# Designing a minibinder for a Candidatus Jettenia plasmid stabilization protein

The target is a plasmid stabilization system protein from Candidatus Jettenia.

Target sequence: MAWTIAFKKDVFKFLDKQDAKVQERIKESLRTLLACLNKGTMPQSEIDIKRLKGKRKGFMRMRIGKIRLLFKIETSLQKVTIYAINGFVAQSRINI

Starting minibinder, 63 residues: MNQKLIEKAKKLLEKYKKGRLKKGKRKAFVGIVIALLVQNLTPEERKQAEEIEAELKKLRAEQ

Backbone model:
């Protein structure tokens, strides 16, 4: 059984605004995440991932250069949901 | 699930080619193609998704 990724609608609009290089880096990072999850591993040595605390407890953050992805992993559903992506200009908001 | 998303992307691509895809839906279409390409695809599904992506890149470069 294979893991899947879902995206909140606002994430689609963000992805469209990024140039091709940024889009490719995001795709590569997400594919790596899925590959690790399909193997039953966590990609912490391969991808900069942190578990968030405080009011965003239960969420995780993936760092791709200056871009931050806010996501959740639901192991019982084998599902990753991407909730938000903050761009380069929004670095002060990256505490997502 | 993947095949349904591929068919949706194909339909949006055809509308894009004919100039019948509104600006907001063009933005969603790019996101749908990216979302498709990150999924766990079979080799045939990946080939179809990559062809869709290649066509989209050509169309956007012509603008």
């Amino acid at each position: 059984m294979a893991w899947t990724i879902a995206f909140k609608k606002d994430v689609f609009k963000f992805l469209d605004k990024q140039d091709a290089k940024v889009q490719e880096r995001i795709k590569e990072s997400l594919r790596t995440l899925l590959a690790c999850l399909n193997k039953g591993t966590m990609p912490q040595s391969e991808i900069d991932i942190k578990r968030l605390k405080g009011k965003r407890k239960g969420f995780m953050r993936m760092r791709i250069g200056k871009i931050r992805l806010l996501f959740k992993i639901e192991t019982s559903l084998q599902k990753v949901t991407i909730y938000a992506i903050n761009g380069f200009v929004a670095q002060s908001r990256i505490n997502i | 699930m993947n095949q349904k998303l591929i068919e949706k992307a194909k339909k949006l691509l055809e509308k894009y080619k004919k100039g019948r895809l509104k600006k907001g839906k063009r933005k969603a279409f790019v996101g749908i193609v990216i979302a498709l390409l990150v999924q766990n695809l079979t080799p045939e599904e990946r080939k179809q998704a990559e062809e869709i992506e290649a066509e989209l890149k050509k169309l956007r470069a012509e603008q």

The site spans the target's N-terminal segment, including a strand from T4 to F7, and a helical surface from F12 to N38. It mixes hydrophobic side chains such as F7, L15 and L30 with charged ones such as D16, K27 and R31. The binder lays its second helix across this surface, with its third helix alongside.

All structures and binding changes described here are computed predictions, not experimental observations. Each trial mutates the working design, meaning the best binder so far, and mutations carry forward only where stated.

## Along the target's helices

In the binder, V30 rests against target D16, while E53 forms a salt bridge with target K27 near the like charge of target E24. How does V30I/E53A rank against the starting design?

It ranks lower in predicted binding, and no reliable bound arrangement emerges. Losing the salt bridge may cost more than relieving the repulsion gains, though the larger isoleucine could also contribute.

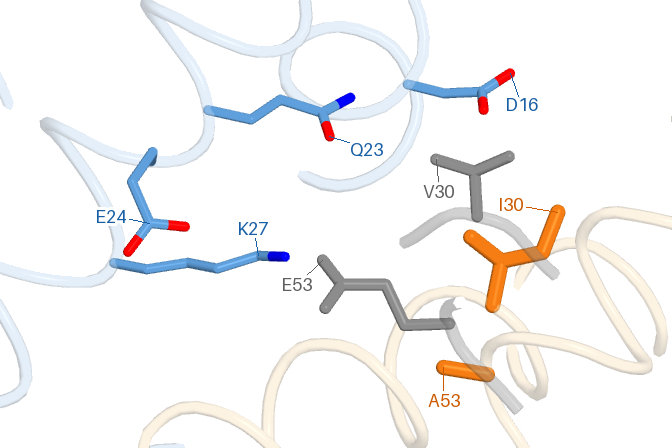
V30I/E53A near target D16, Q23, E24 and K27, with old side chains in gray, new ones in orange and target residues in blue. Each close-up shows one of several predicted models, with close polar atoms joined by dashes; a bond that most other predictions lack is treated as absent in the text.

Binder I34 lies against target L15, Q23 and K27, and binder N40, in the loop after the second helix, touches target A2. What does I34Q/N40T do to the strength of the complex?

Nothing notable is predicted. Q34 hydrogen-bonds to target K27 and T40 to target N38, but packing against target D16 and L30 is lost elsewhere. The polar gains may roughly offset those losses.

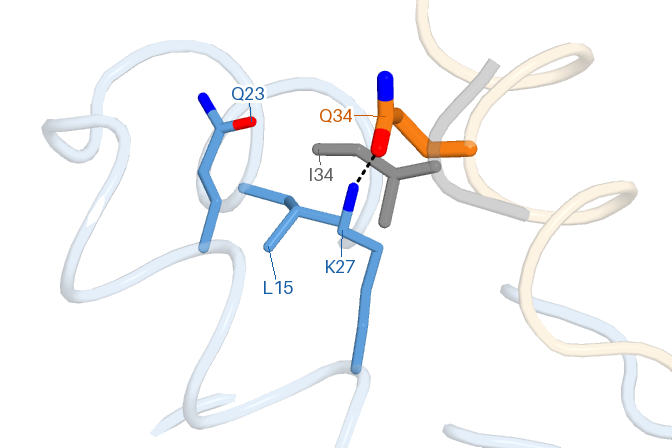
I34Q beside target L15, Q23 and K27.

Binder V38 nestles among target F7, K27 and L30. Would V38I give a firmer hold?

No, the modelled hold is weaker, and the binder has no dependable placement. Isoleucine adds only a methylene group, which suggests that this hydrophobic space has little room for a larger branched side chain.

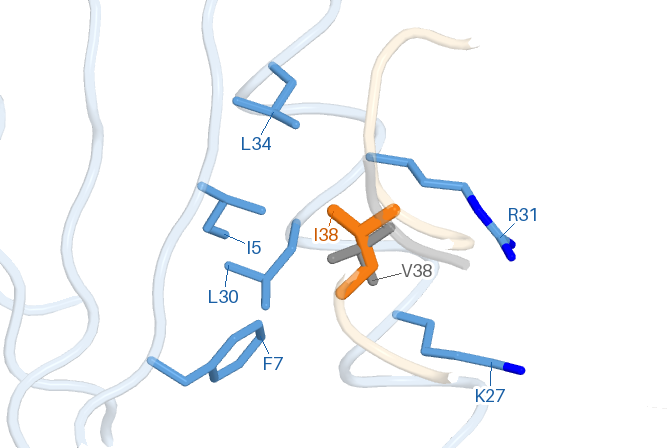
V38I among target I5, F7, K27, L30, R31 and L34.

Binder L37 leans on target K27 and hydrogen-bonds through its backbone to target R31, while binder R60 forms a salt bridge with target D16. Where does L37V/R60V rank?

It is level with the working design in predicted binding. V37 keeps the leucine's contacts, V60 has no lasting partner, and binder K57 comes near the like charge of target K27. The salt bridge appears dispensable in this combination.

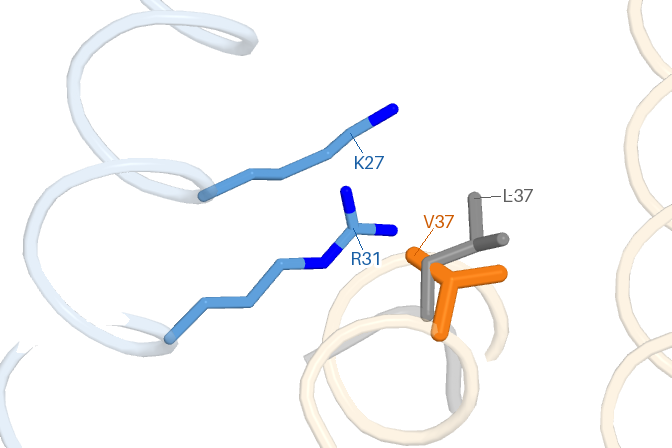
L37V beside target K27 and R31.

## The target's strand edge and the patch around D16

Binder Q39 hydrogen-bonds to the backbone of target I5, and binder V30 sits against target D16. How does V30F/Q39L affect the complex?

It is predicted to weaken it, leaving the binding geometry uncertain. Leucine cannot replace glutamine's side-chain hydrogen bond, and phenylalanine may crowd the aspartate. Either could be responsible.

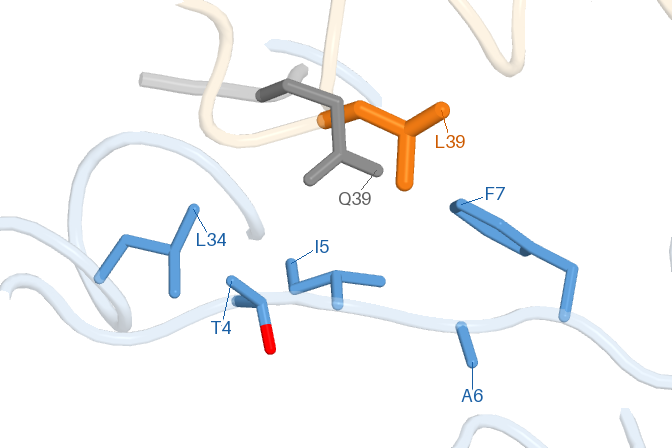
Q39L near target T4, I5, A6, F7 and L34.

Would the binder hold more firmly with Q39M alone, replacing the amide that reaches the backbone of target I5?

No, the computed hold is weaker, with no convincing docked structure. Methionine has a similar reach but cannot donate a side-chain hydrogen bond, so the strand edge probably needs a polar partner as well as a good fit.

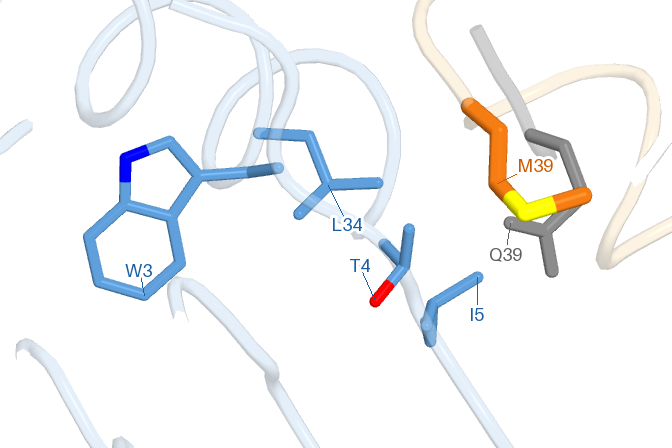
Q39M near target W3, T4, I5 and L34.

Early in the binder's second helix, R26 has no lasting target contact and K27 lies against target D16. How does R26Y/K27N compare with the working design?

Predicted binding is poorer, and the new contacts cannot be assigned with confidence. Removing positive charges near the acidic D16 may reduce attraction, but this trial cannot separate the mutations.

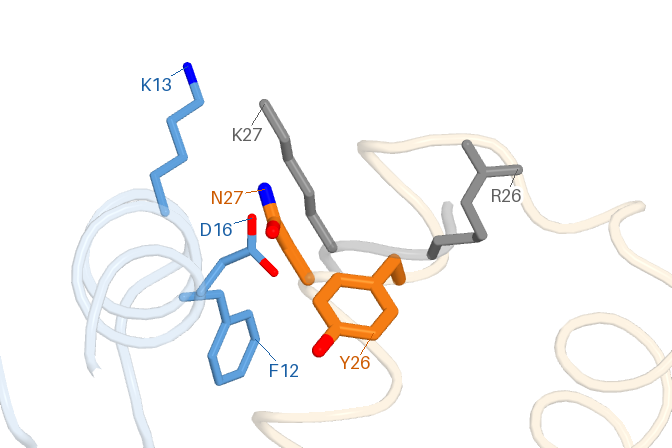
R26Y/K27N near target F12, K13 and D16.

Binder Q39 bonds to the backbone of target I5, and binder E53 pairs with target K27. What does Q39E/E53D do to the complex?

It weakens the modelled complex, which has no well-defined arrangement. Charged glutamate lacks glutamine's hydrogen-bond donor, and the shorter aspartate may struggle to reach the lysine.

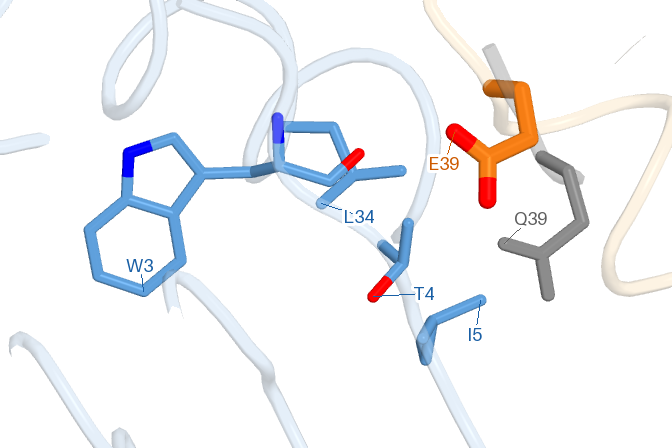
Q39E near target W3, T4, I5 and L34.

## The binder's second helix and the loop before it

Binder L37 touches target K27, with its backbone bonded to target R31. Would L37E tighten the hold?

No, the expected hold is about the same. E37 keeps these contacts and adds a salt bridge to target K27, whose benefit may be offset by the cost of stripping water from the charges. Together with the valine variant, this suggests a tolerant position.

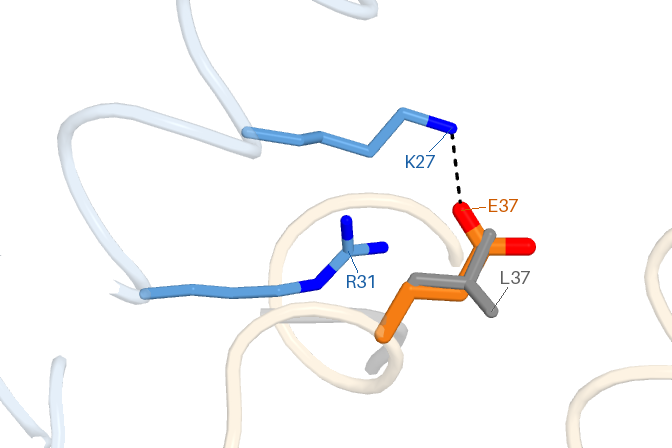
L37E beside target K27 and R31.

Binder L36 lies in the second helix without any persistent target contact. Where does L36I rank?

It ranks far higher in predicted binding and joins the working design. I36 makes no steady target contact either, but the backbones of binder F29 and V30 now hydrogen-bond to target D16, and binder N40 bonds to the backbone of target W3. Binder K27 eases away from D16. Isoleucine branches closer to the backbone than leucine, and may act indirectly by adjusting how the helix sits.

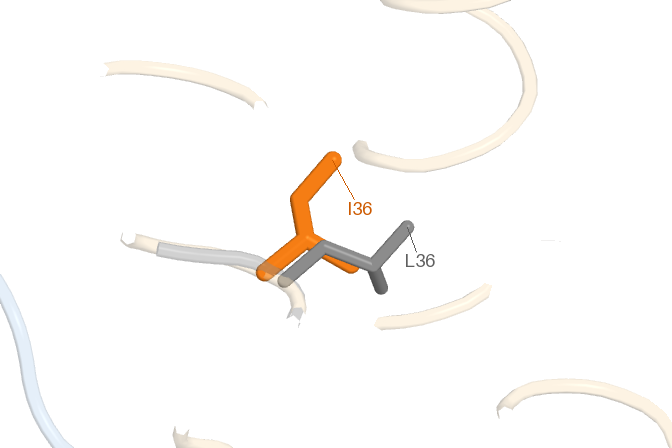
L36I, with no target residue close enough to draw.

Binder R20 occupies a loop and has no regular partner on the target. What does R20K do to the strength of the complex?

It lowers the predicted strength. K20 also stays clear of the target. Binder K57 gains a salt bridge to target E24, while the backbone bonds from binder F29 and V30 to target D16 disappear. The contacts do not explain how this distant mutation acts.

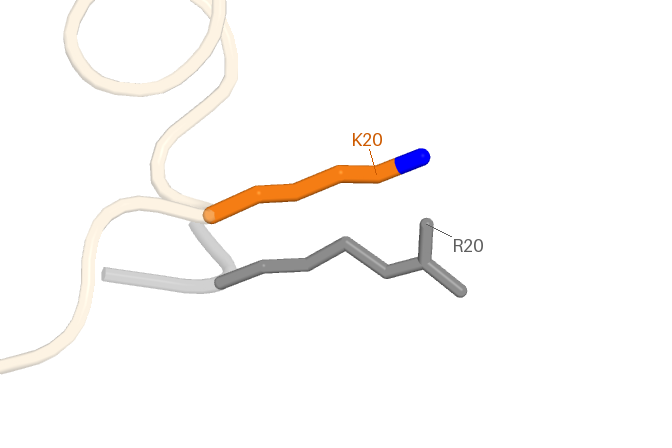
R20K, with no target residue near enough to show.

Binder A28 touches target F12 and K13, and binder I34 fits against target L15, Q23 and K27. Would A28K/I34E hold on more firmly?

No, the predicted hold is far weaker, with no trustworthy placement. Lysine may be repelled by target K13, and glutamate may bury a charge beside target L15. The neutral glutamine tolerated earlier at position 34 fits that reading, though neither mutation is isolated.

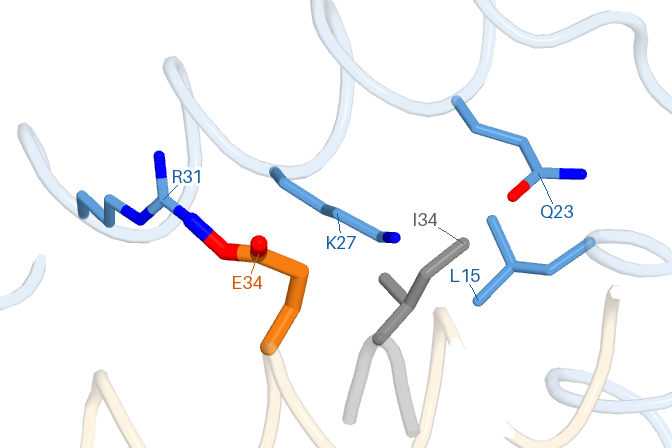
I34E among target L15, Q23, K27 and R31.

Binder K27 now only grazes target K13 and D16, while binder A35 meets target F7 and F12. How does K27P/A35V rank?

It falls below the working design in modelled binding. P27 rests on target K13 and D16, and V35 keeps only target F7. That ring gains binder I34 but loses binder V38, and the backbone bonds to target D16 vanish. Proline and valine both favor helices less than the residues they replace, so either may distort this segment.

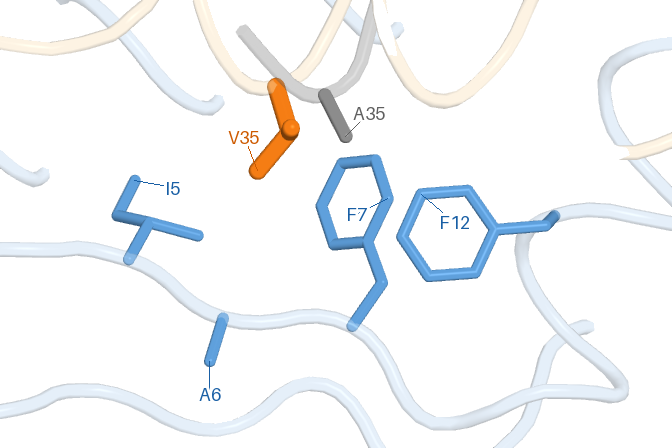
A35V near target I5, A6, F7 and F12.

## The binder's third helix and the hydrophobic face

Binder R46 and K57 sit near like charges, target R31 and K27 respectively. What does R46Y/K57R do to the complex?

It is computed to weaken it. Y46 lies against target R31 and hydrogen-bonds to it, R57 bonds to target Q23, and binder V38 gains contact with R31. These changes look favorable and leave the decline unexplained.

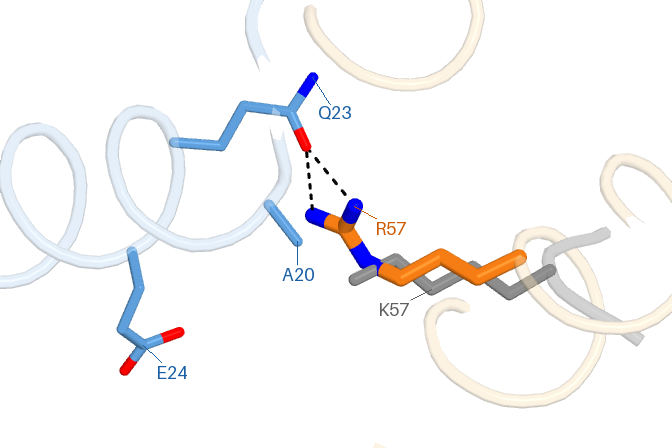
K57R near target A20, Q23 and E24.

Binder A35 touches target F7 and F12, whereas binder A54 has no stable target contact. Would A35L/A54K give a firmer hold?

Yes, the predicted hold is far firmer, and both mutations enter the working design. L35 reaches along target I5, A6 and F7, while K54 finds no steady partner. Binder M1, K27 and I34 gain packing on target T4, D16 and F7 respectively. The backbone bonds from binder F29 and V30 to D16 are lost, as is binder V38's contact with F7.

Leucine is longer than alanine or valine and suits a helix better than valine does, so covering the strand is a plausible source of the gain. A contribution from K54 cannot be excluded.

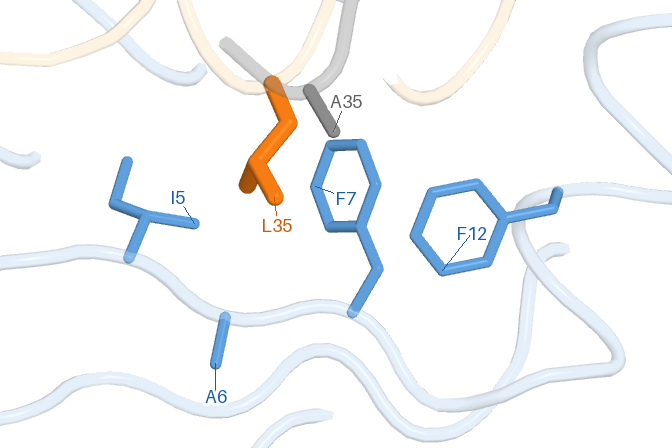
A35L beside target I5, A6, F7 and F12.

At the binder's C-terminus, neither E62 nor Q63 steadily engages the target. Where does E62K/Q63D rank?

It is level with the working design in predicted binding. The replacements make no lasting contact either, which probably explains why their charges matter little.

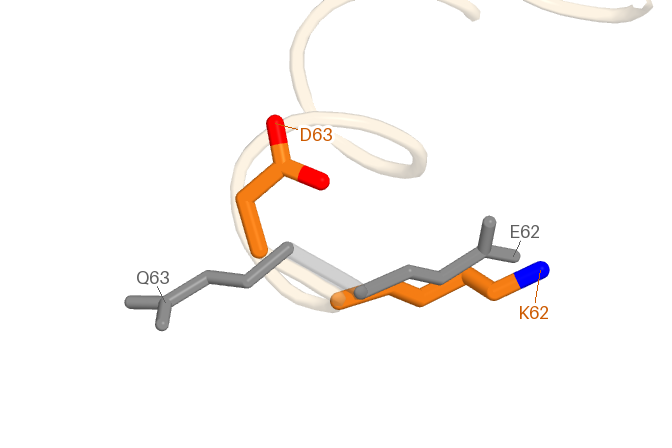
E62K/Q63D, with no target residue within drawing distance.

## Around the start of the binder's second helix

Binder R20 and F29 both lack persistent target contacts in this working design. How does R20K/F29M affect the complex?

Its computed strength changes little. Neither new residue engages the target, though binder V30 gains contact with target Q23. R20K may cost less here because the backbone bonds lost in its earlier trial are already absent, or F29M may compensate.

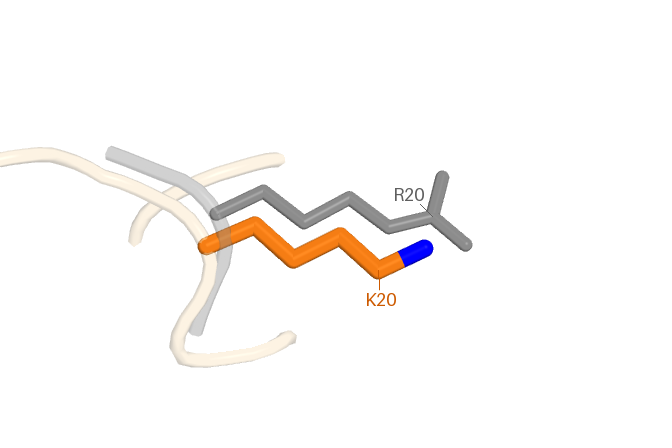
R20K, with no target residue close enough to appear.

Binder K27 rests on target D16, and binder A28 just brushes target F12. Would K27N/A28Y hold more firmly?

No, it is expected to hold less firmly. N27 touches and hydrogen-bonds to target D16, Y28 lies against target F12, and binder N40 meets target A2. However, binder R60 loses its bond to the backbone of D16. That loss, or the missing positive charge, may outweigh the gains.

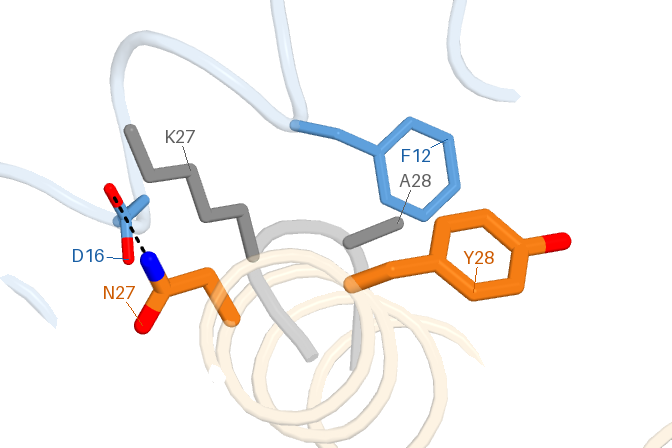
K27N/A28Y beside target F12 and D16.

Binder R26 makes only glancing contact with target D16. How does R26Y alone rank?

It ranks below the working design in predicted binding. Y26 skims D16 much as arginine does, so direct contacts offer no explanation. Lost attraction at longer range is possible, and would also fit R26Y/K27N.

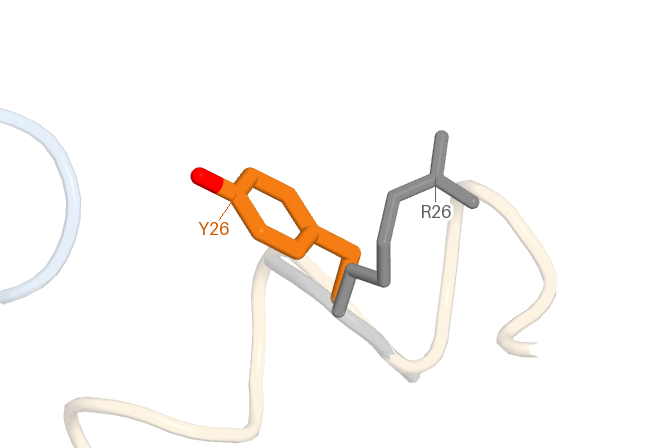
R26Y, with no target residue near enough to be drawn.

## The interface as a whole

The best design overall carries A35L/L36I/A54K, and its predicted binding is far better than that of the starting design.

Final sequence: MNQKLIEKAKKLLEKYKKGRLKKGKRKAFVGIVILILVQNLTPEERKQAEEIEKELKKLRAEQ

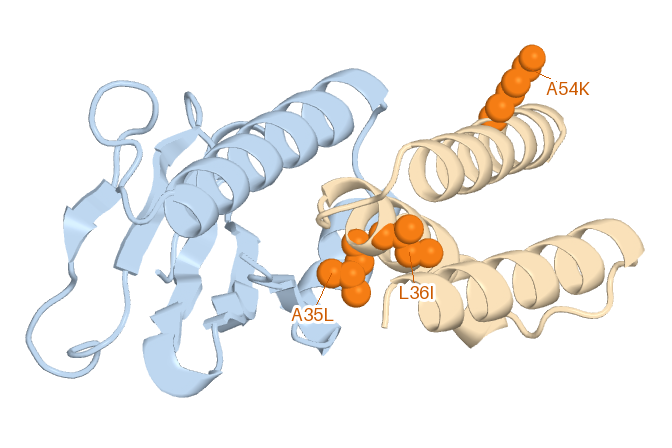
The whole final complex, with the target in pale blue, the binder in pale orange and the A35L/L36I/A54K side chains as orange spheres.

What does this target want from a binder?

The predictions favor a hydrophobic helical face, with binder I34 against target F7 and L15, binder L35 along the target strand, and a compact binder V38 beside target I5 and L30. They also favor isoleucine at binder position 36, whose benefit is isolated but apparently indirect. L35 is supported only together with K54.

Around that face, the models favor polar partners. Binder Q39 and N40 offer amides to the backbone of target I5 and W3, binder E53 pairs with target K27, and positive side chains at binder positions 26 and 27 seem to suit target D16. Binder position 37 and the C-terminus tolerate the substitutions tried.

The predictions argue against enlarging binder V38 to isoleucine, removing the amide of Q39 or replacing R26 with tyrosine. Less certainly, because the evidence comes from paired mutations, they discourage an acid at binder position 34, lysine at 28, proline at 27, valine at 35 and a shorter side chain at 53.